The target is leucyl/phenylalanyl-tRNA--protein transferase from Pseudomonadota.

Target sequence: MSRRSIEITPELMLRAYQAGLFPMAEKRESNRLYWLDPELRGVLPLDGFHLPRRLLRTVLSGPFTVTADHDFPAAIAACAEPAPGREDTWINPEIEALFTALHRQGHAHSVEVWQDGALVGGLYGVSIGGAFFGESMFSRARDASKVALVHLVARLRLGGFTLLDTQFLTAHLAQFGTEEIPRADYKAQLAAAITQPARWLSAPGPRILEEAIRSLRPPPPEDAPCSAPPSDSP

Starting minibinder: MTKRQARALKVLERLLDEAANGDLSAADGFLYIYVAESMLEWLKDEGAISDATVERLKSELYAVMVKYGFPDIEIN

All structures and binding outcomes here are computed, and none has been measured.

## Step 1: Positions 39 and 42

The binder's second helix takes M to Y at position 39 and W to V at position 42. Both original residues rest on target Y34, and M39 also meets target W35. With these mutations, the complex is predicted to form far less readily. No reliable pose emerges, but crowding at 39 or losing the ring at 42 could be responsible.

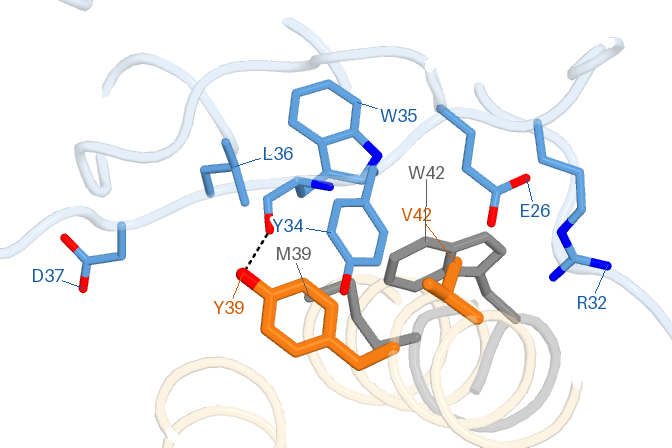
M to Y at position 39 and W to V at position 42 near target Y34 and W35, with old side chains gray, new ones orange and target residues blue. Only one of the repeated predictions is pictured each time, with dashes for its possible hydrogen bonds; some don't hold up in repeat predictions, and the text doesn't count them.

## Step 2: Positions 14 and 58

Next come R to P at position 14, which salt-bridges target D37, and K to E at position 58, which has no lasting target contact. In silico, this looks like a severe downgrade. The binder cannot be placed confidently, and proline plausibly disrupts its first helix.

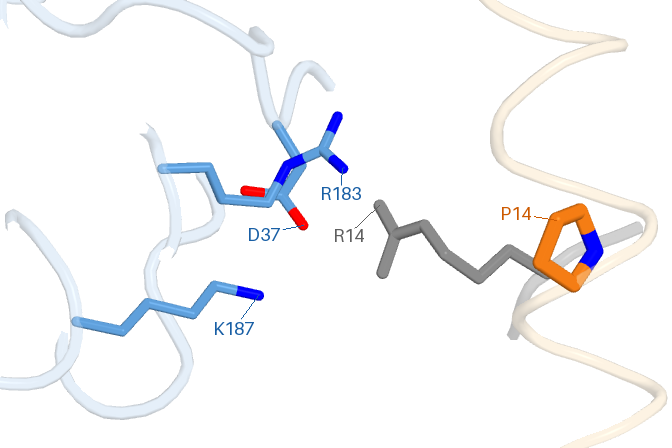
R to P at position 14, overlaid on the earlier pose beside target D37, R183 and K187.

## Step 3: Positions 4 and 14

R to K at position 4 alters a residue that hydrogen-bonds to target Y34, while R to V at position 14 replaces the partner of target D37. The variant is expected to bind far more weakly than the working design. Its pose is uncertain, though either arginine's polar contact may be missed.

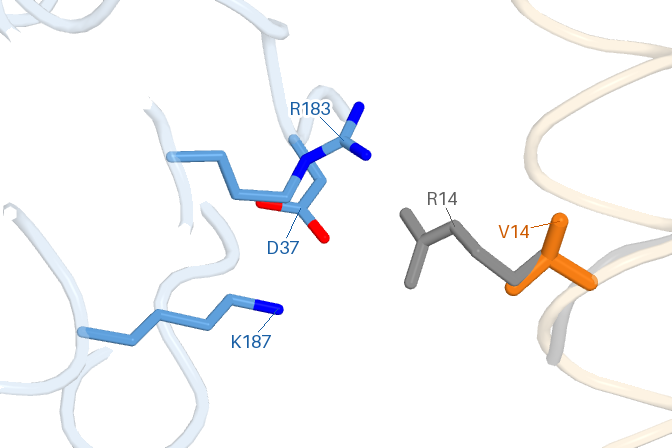
R to V at position 14, overlaid on the earlier pose near target D37, R183 and K187.

## Step 4: Positions 31 and 46

The mutations are L to F at position 31, nestled against target L12, R15 and A16, and E to A at position 46, near target E26. The modelled binder now binds much less readily, with no dependable pose. Removing a like-charge pairing should be benign, so suspicion falls on the bulkier phenylalanine.

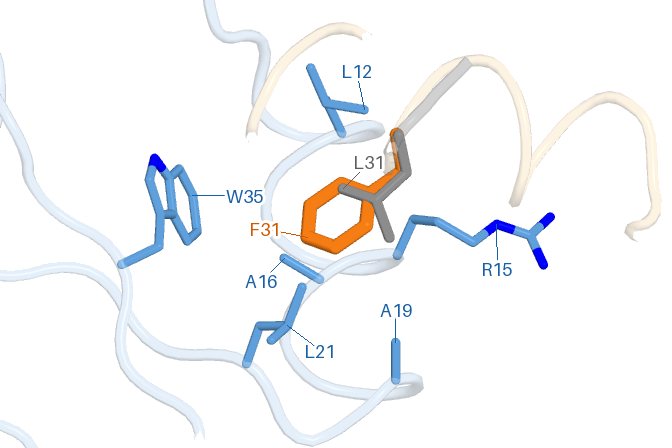
L to F at position 31, overlaid on the earlier pose against target L12, R15 and A16.

## Step 5: Positions 39 and 59

M to Y at position 39, beside target Y34 and W35, now accompanies S to T at position 59, outside the interface. Against the working design, predicted affinity drops sharply. No pose is convincing, but this repeat of step 1's outcome suggests tyrosine is too large here.

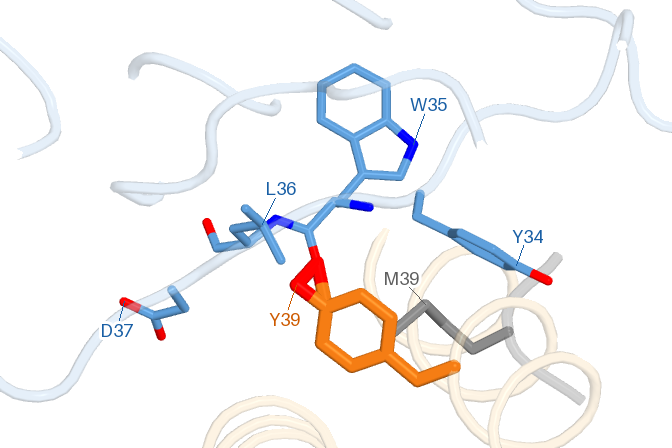
M to Y at position 39 beside target Y34 and W35.

## Step 6: Positions 31 and 70

L to M at position 31 changes the residue against target L12, R15 and A16, and F to Q at position 70 changes a loop residue without a steady partner. The complex is expected to form less readily. Its geometry is unresolved, but together with step 4, this hints that the site prefers leucine's compact, branched shape.

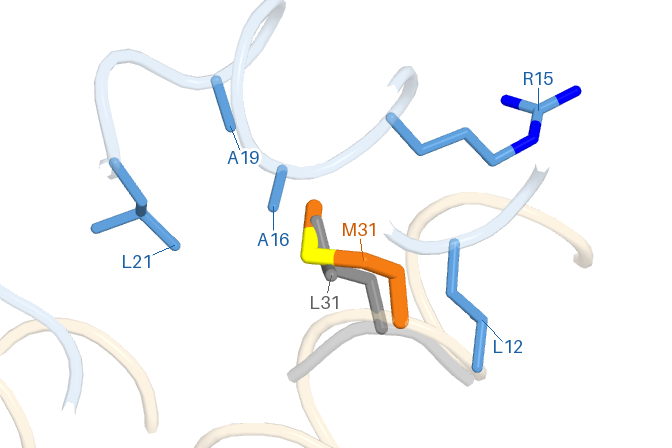
L to M at position 31 near target L12, R15 and A16.

## Step 7: Positions 38 and 71

Here we have S to F at position 38, which hydrogen-bonds to the backbone of target L33, and P to E at position 71, which makes no consistent contact. Computationally, this is a downgrade, with no trustworthy pose. Phenylalanine cannot supply serine's side-chain hydrogen bond, which may contribute.

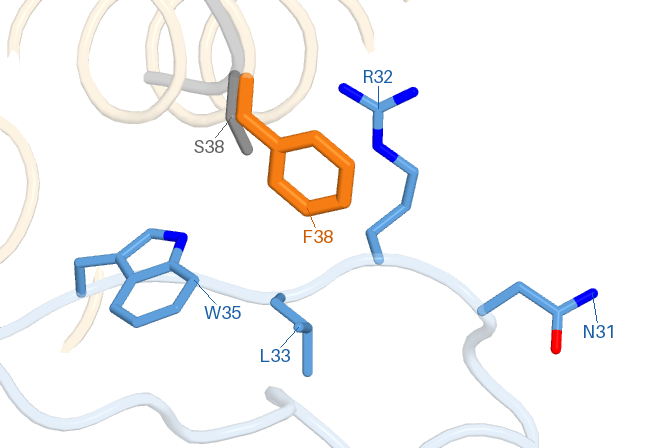
S to F at position 38 near target R32, L33 and W35.

## Step 8: Positions 35 and 58

V to S at position 35, which leans on target W35, comes with K to F at position 58, off the interface. The variant is predicted to fall far short of the working design, still the starting sequence. No clear pose is available, but serine probably covers the target's indole ring poorly.

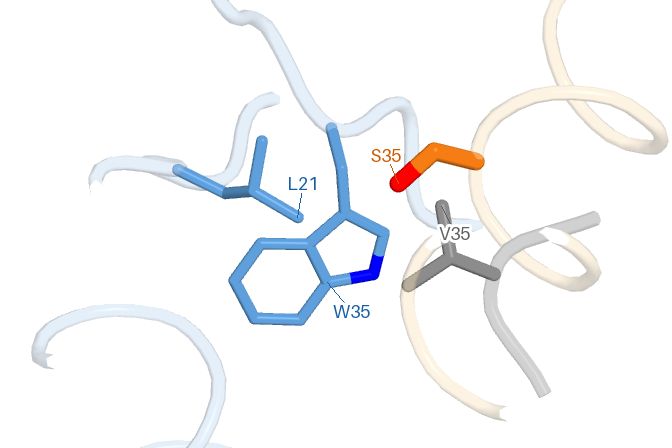
V to S at position 35 beside target L21 and W35.

## Step 9: Positions 37 and 70

E to K at position 37, which only grazes target R4 and I6, is paired with F to Q at position 70, the unengaged loop site. The binder now binds more readily in the model, and this becomes the working design.

K37 lies against target I6, and Q70 hydrogen-bonds to target R4. Binder D72 gains a backbone hydrogen bond with that arginine, E41 salt-bridges target R32, and V11 reaches target D37. The loop may be better anchored, although Q70 also appeared in step 6 and cannot be credited alone.

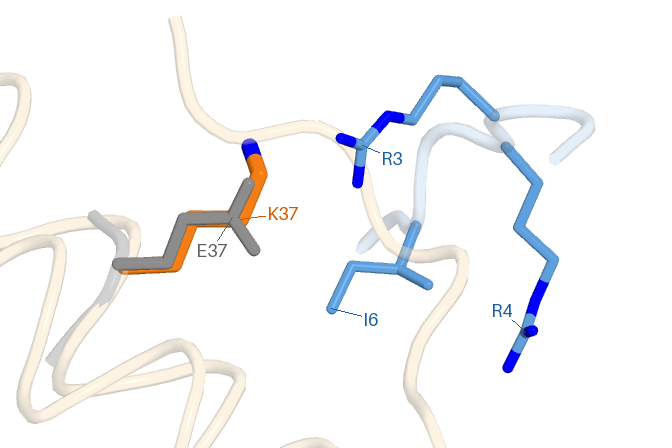
E to K at position 37 near target R3, R4 and I6.

## Step 10: Positions 4 and 7

The first helix takes R to P at position 4, the partner of target Y34, and R to M at position 7, which brushes target F168. Predicted affinity rises greatly over the working design, and both mutations are kept.

P4 still touches target Y34 but loses the hydrogen bond, and binder E41 loses its salt bridge. M7 settles against target L36, a hydrophobic match that may outweigh those losses.

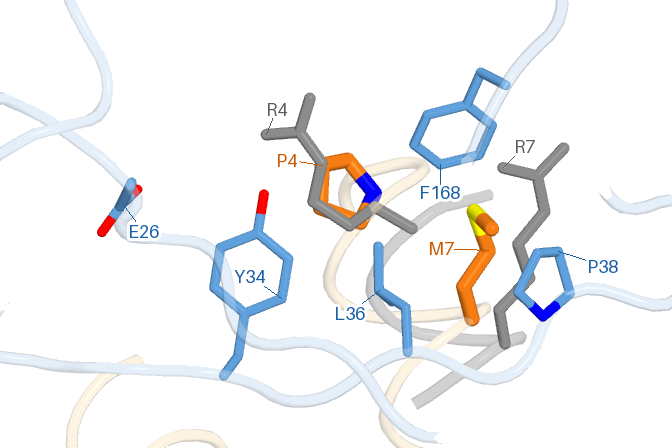
R to P at position 4 and R to M at position 7 near target Y34, L36 and F168.

## Step 11: Positions 11 and 46

V to F at position 11, touching target L36 and D37, joins E to K at position 46, near target E26. The complex is predicted to form about as readily, so neither is kept. F11 additionally reaches target L21 and W35, and K46 salt-bridges target E26. These added contacts do not explain the flat result.

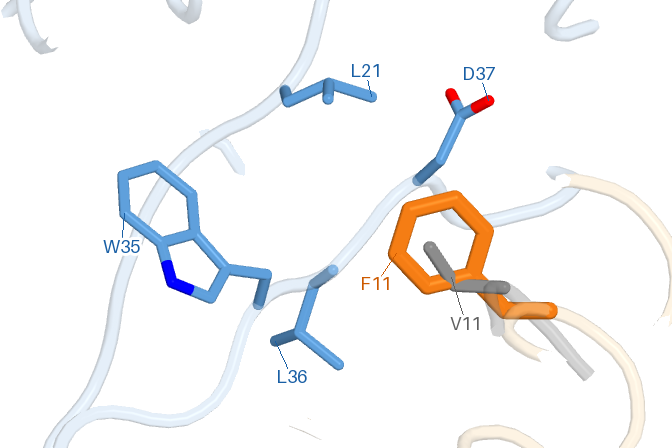
V to F at position 11 among target L21, W35, L36 and D37.

## Step 12: Positions 4 and 39

P to R at position 4, against target Y34, is combined with M to N at position 39, against target W35. In silico, this looks like a major upgrade, and it becomes the working design.

Binder R4 recovers its hydrogen bond to target Y34, and E41 its bridge to target R32. N39 contacts target Y34 and W35 and hydrogen-bonds to the latter's backbone. A short polar side chain seems suited to this strand, though the two mutations' contributions are not separated.

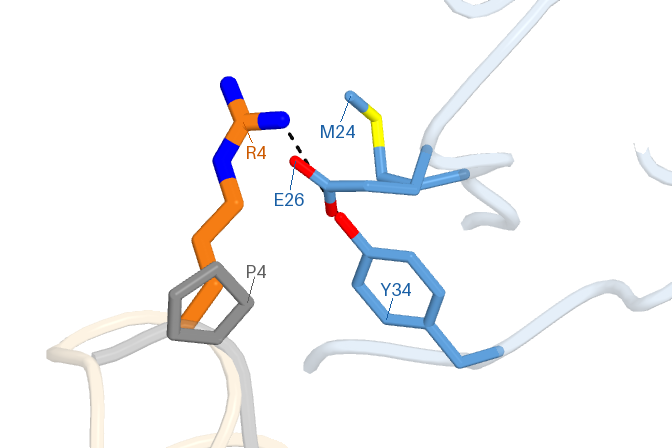
P to R at position 4 near target M24, E26 and Y34.

## Step 13: Positions 28 and 62

The mutations are D to Q at position 28, which salt-bridges target R15, and Y to I at position 62, which touches target M1. Binding is expected to roughly equal that of the working design, which stays. Both contacts disappear, suggesting that neither contributes much.

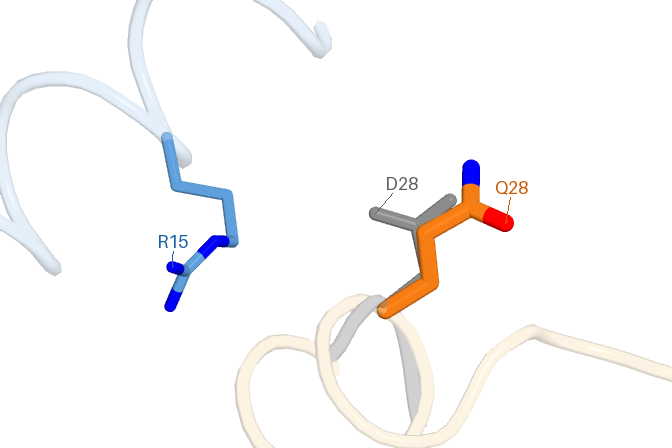
D to Q at position 28 beside target R15.

## Step 14: Positions 39 and 70

N to D at position 39 and Q to N at position 70 alter the hydrogen-bond partners of target W35 and R4, respectively. The modelled binder binds much as before, and the pair is set aside. Both hydrogen bonds survive, probably explaining the tolerance, although D39 loses contact with target Y34.

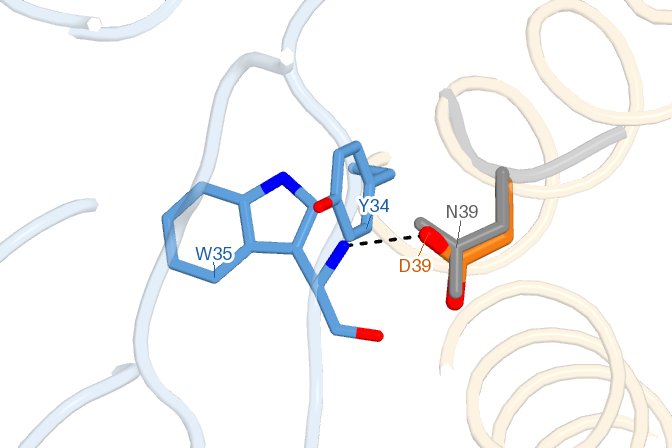
N to D at position 39 beside target Y34 and W35.

## Step 15: Positions 41 and 75

E to D at position 41 shortens the acid paired with target R32, while I to V at position 75 trims a residue skimming target S2. Predicted affinity stays near baseline, leaving the working design unchanged. V75 makes no stable contact, but D41 retains the salt bridge, so either acid apparently serves.

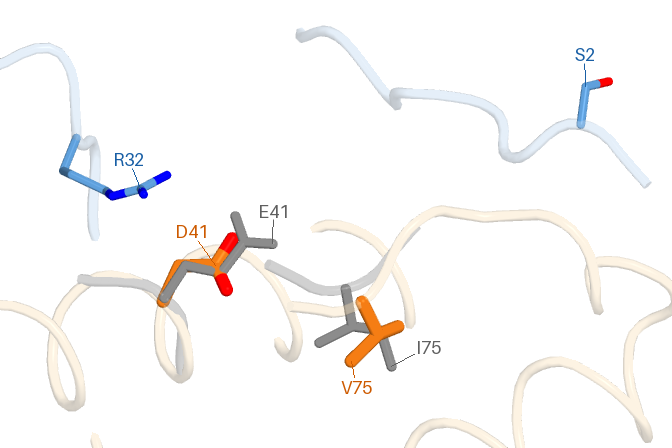
E to D at position 41 and I to V at position 75 with target R32 and S2.

## Step 16: Positions 38 and 70

S to Q at position 38 and Q to R at position 70 replace the hydrogen-bond partners of target L33 and R4. The complex is expected to form about as readily, and neither is adopted. Both bonds vanish, as do the contacts of binder K37 with target I6 and binder D72 with the backbone of target R4. Q38 now lies against target W35, which may compensate.

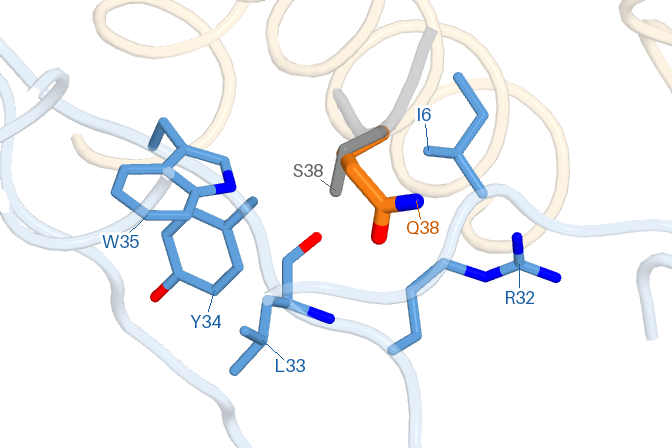
S to Q at position 38 near target L33 and W35.

## Step 17: Positions 42 and 74

W to Y at position 42, resting on target R32 and Y34, accompanies E to V at position 74, which touches target S2 and pairs with the backbone of target R4. Computationally it looks like a wash, and the working design stands. Y42 keeps an aromatic ring on target Y34 and hydrogen-bonds to target E26. V74 preserves the backbone pairing, which presumably depends little on the side chain.

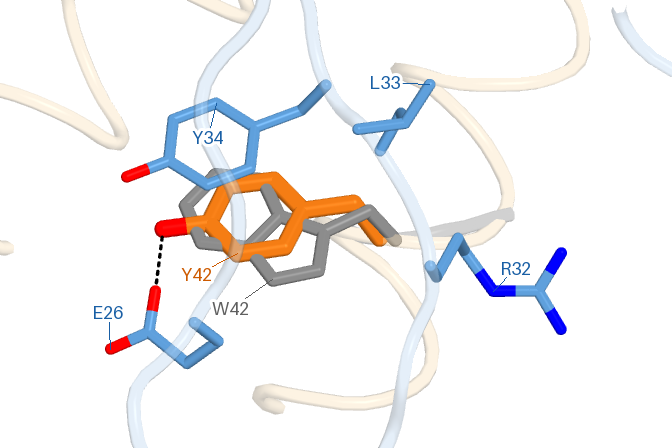
W to Y at position 42 near target E26 and Y34.

## The resulting design

The best design overall comes from step 12 and differs from the start by carrying M7, K37, N39 and Q70.

Final sequence: MTKRQAMALKVLERLLDEAANGDLSAADGFLYIYVAKSNLEWLKDEGAISDATVERLKSELYAVMVKYGQPDIEIN

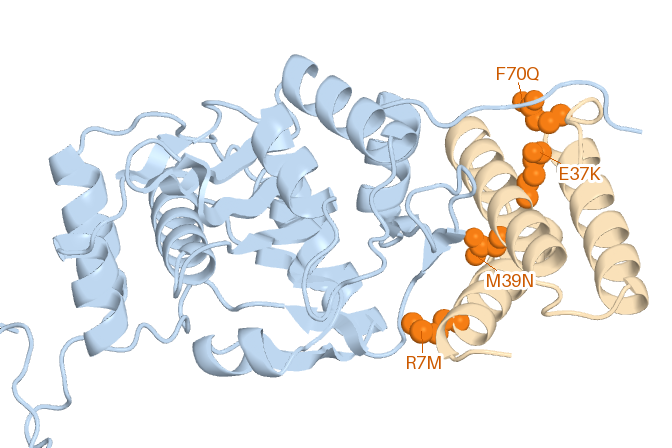
The final complex, with the target pale blue, the binder pale orange and side chains that differ from the start as orange spheres.

## What this target wants

The predictions favor a hydrophobic face on the binder's second helix, where F30, L31, Y34 and V35 cover target I6, L12, A16 and W35. Along the target strand containing Y34 to L36, they favor methionine at binder position 7, a short hydrogen-bonding residue (N or D) at 39 and an aromatic (W or Y) at 42.

Around this core, the best model has binder R4 on target Y34, R14 on target D37, K37 on target I6 and an acid at 41 facing target R32. The binder's terminal loop holds target R4 through backbone pairing and an amide at 70, though that amide appears replaceable.

The predictions argue against tyrosine at binder position 39, phenylalanine at 38, serine at 35, and replacing L31 or R14, with the caveat that each was tested alongside another mutation. Extra contacts alone, as at positions 11 and 46, need not improve predicted binding.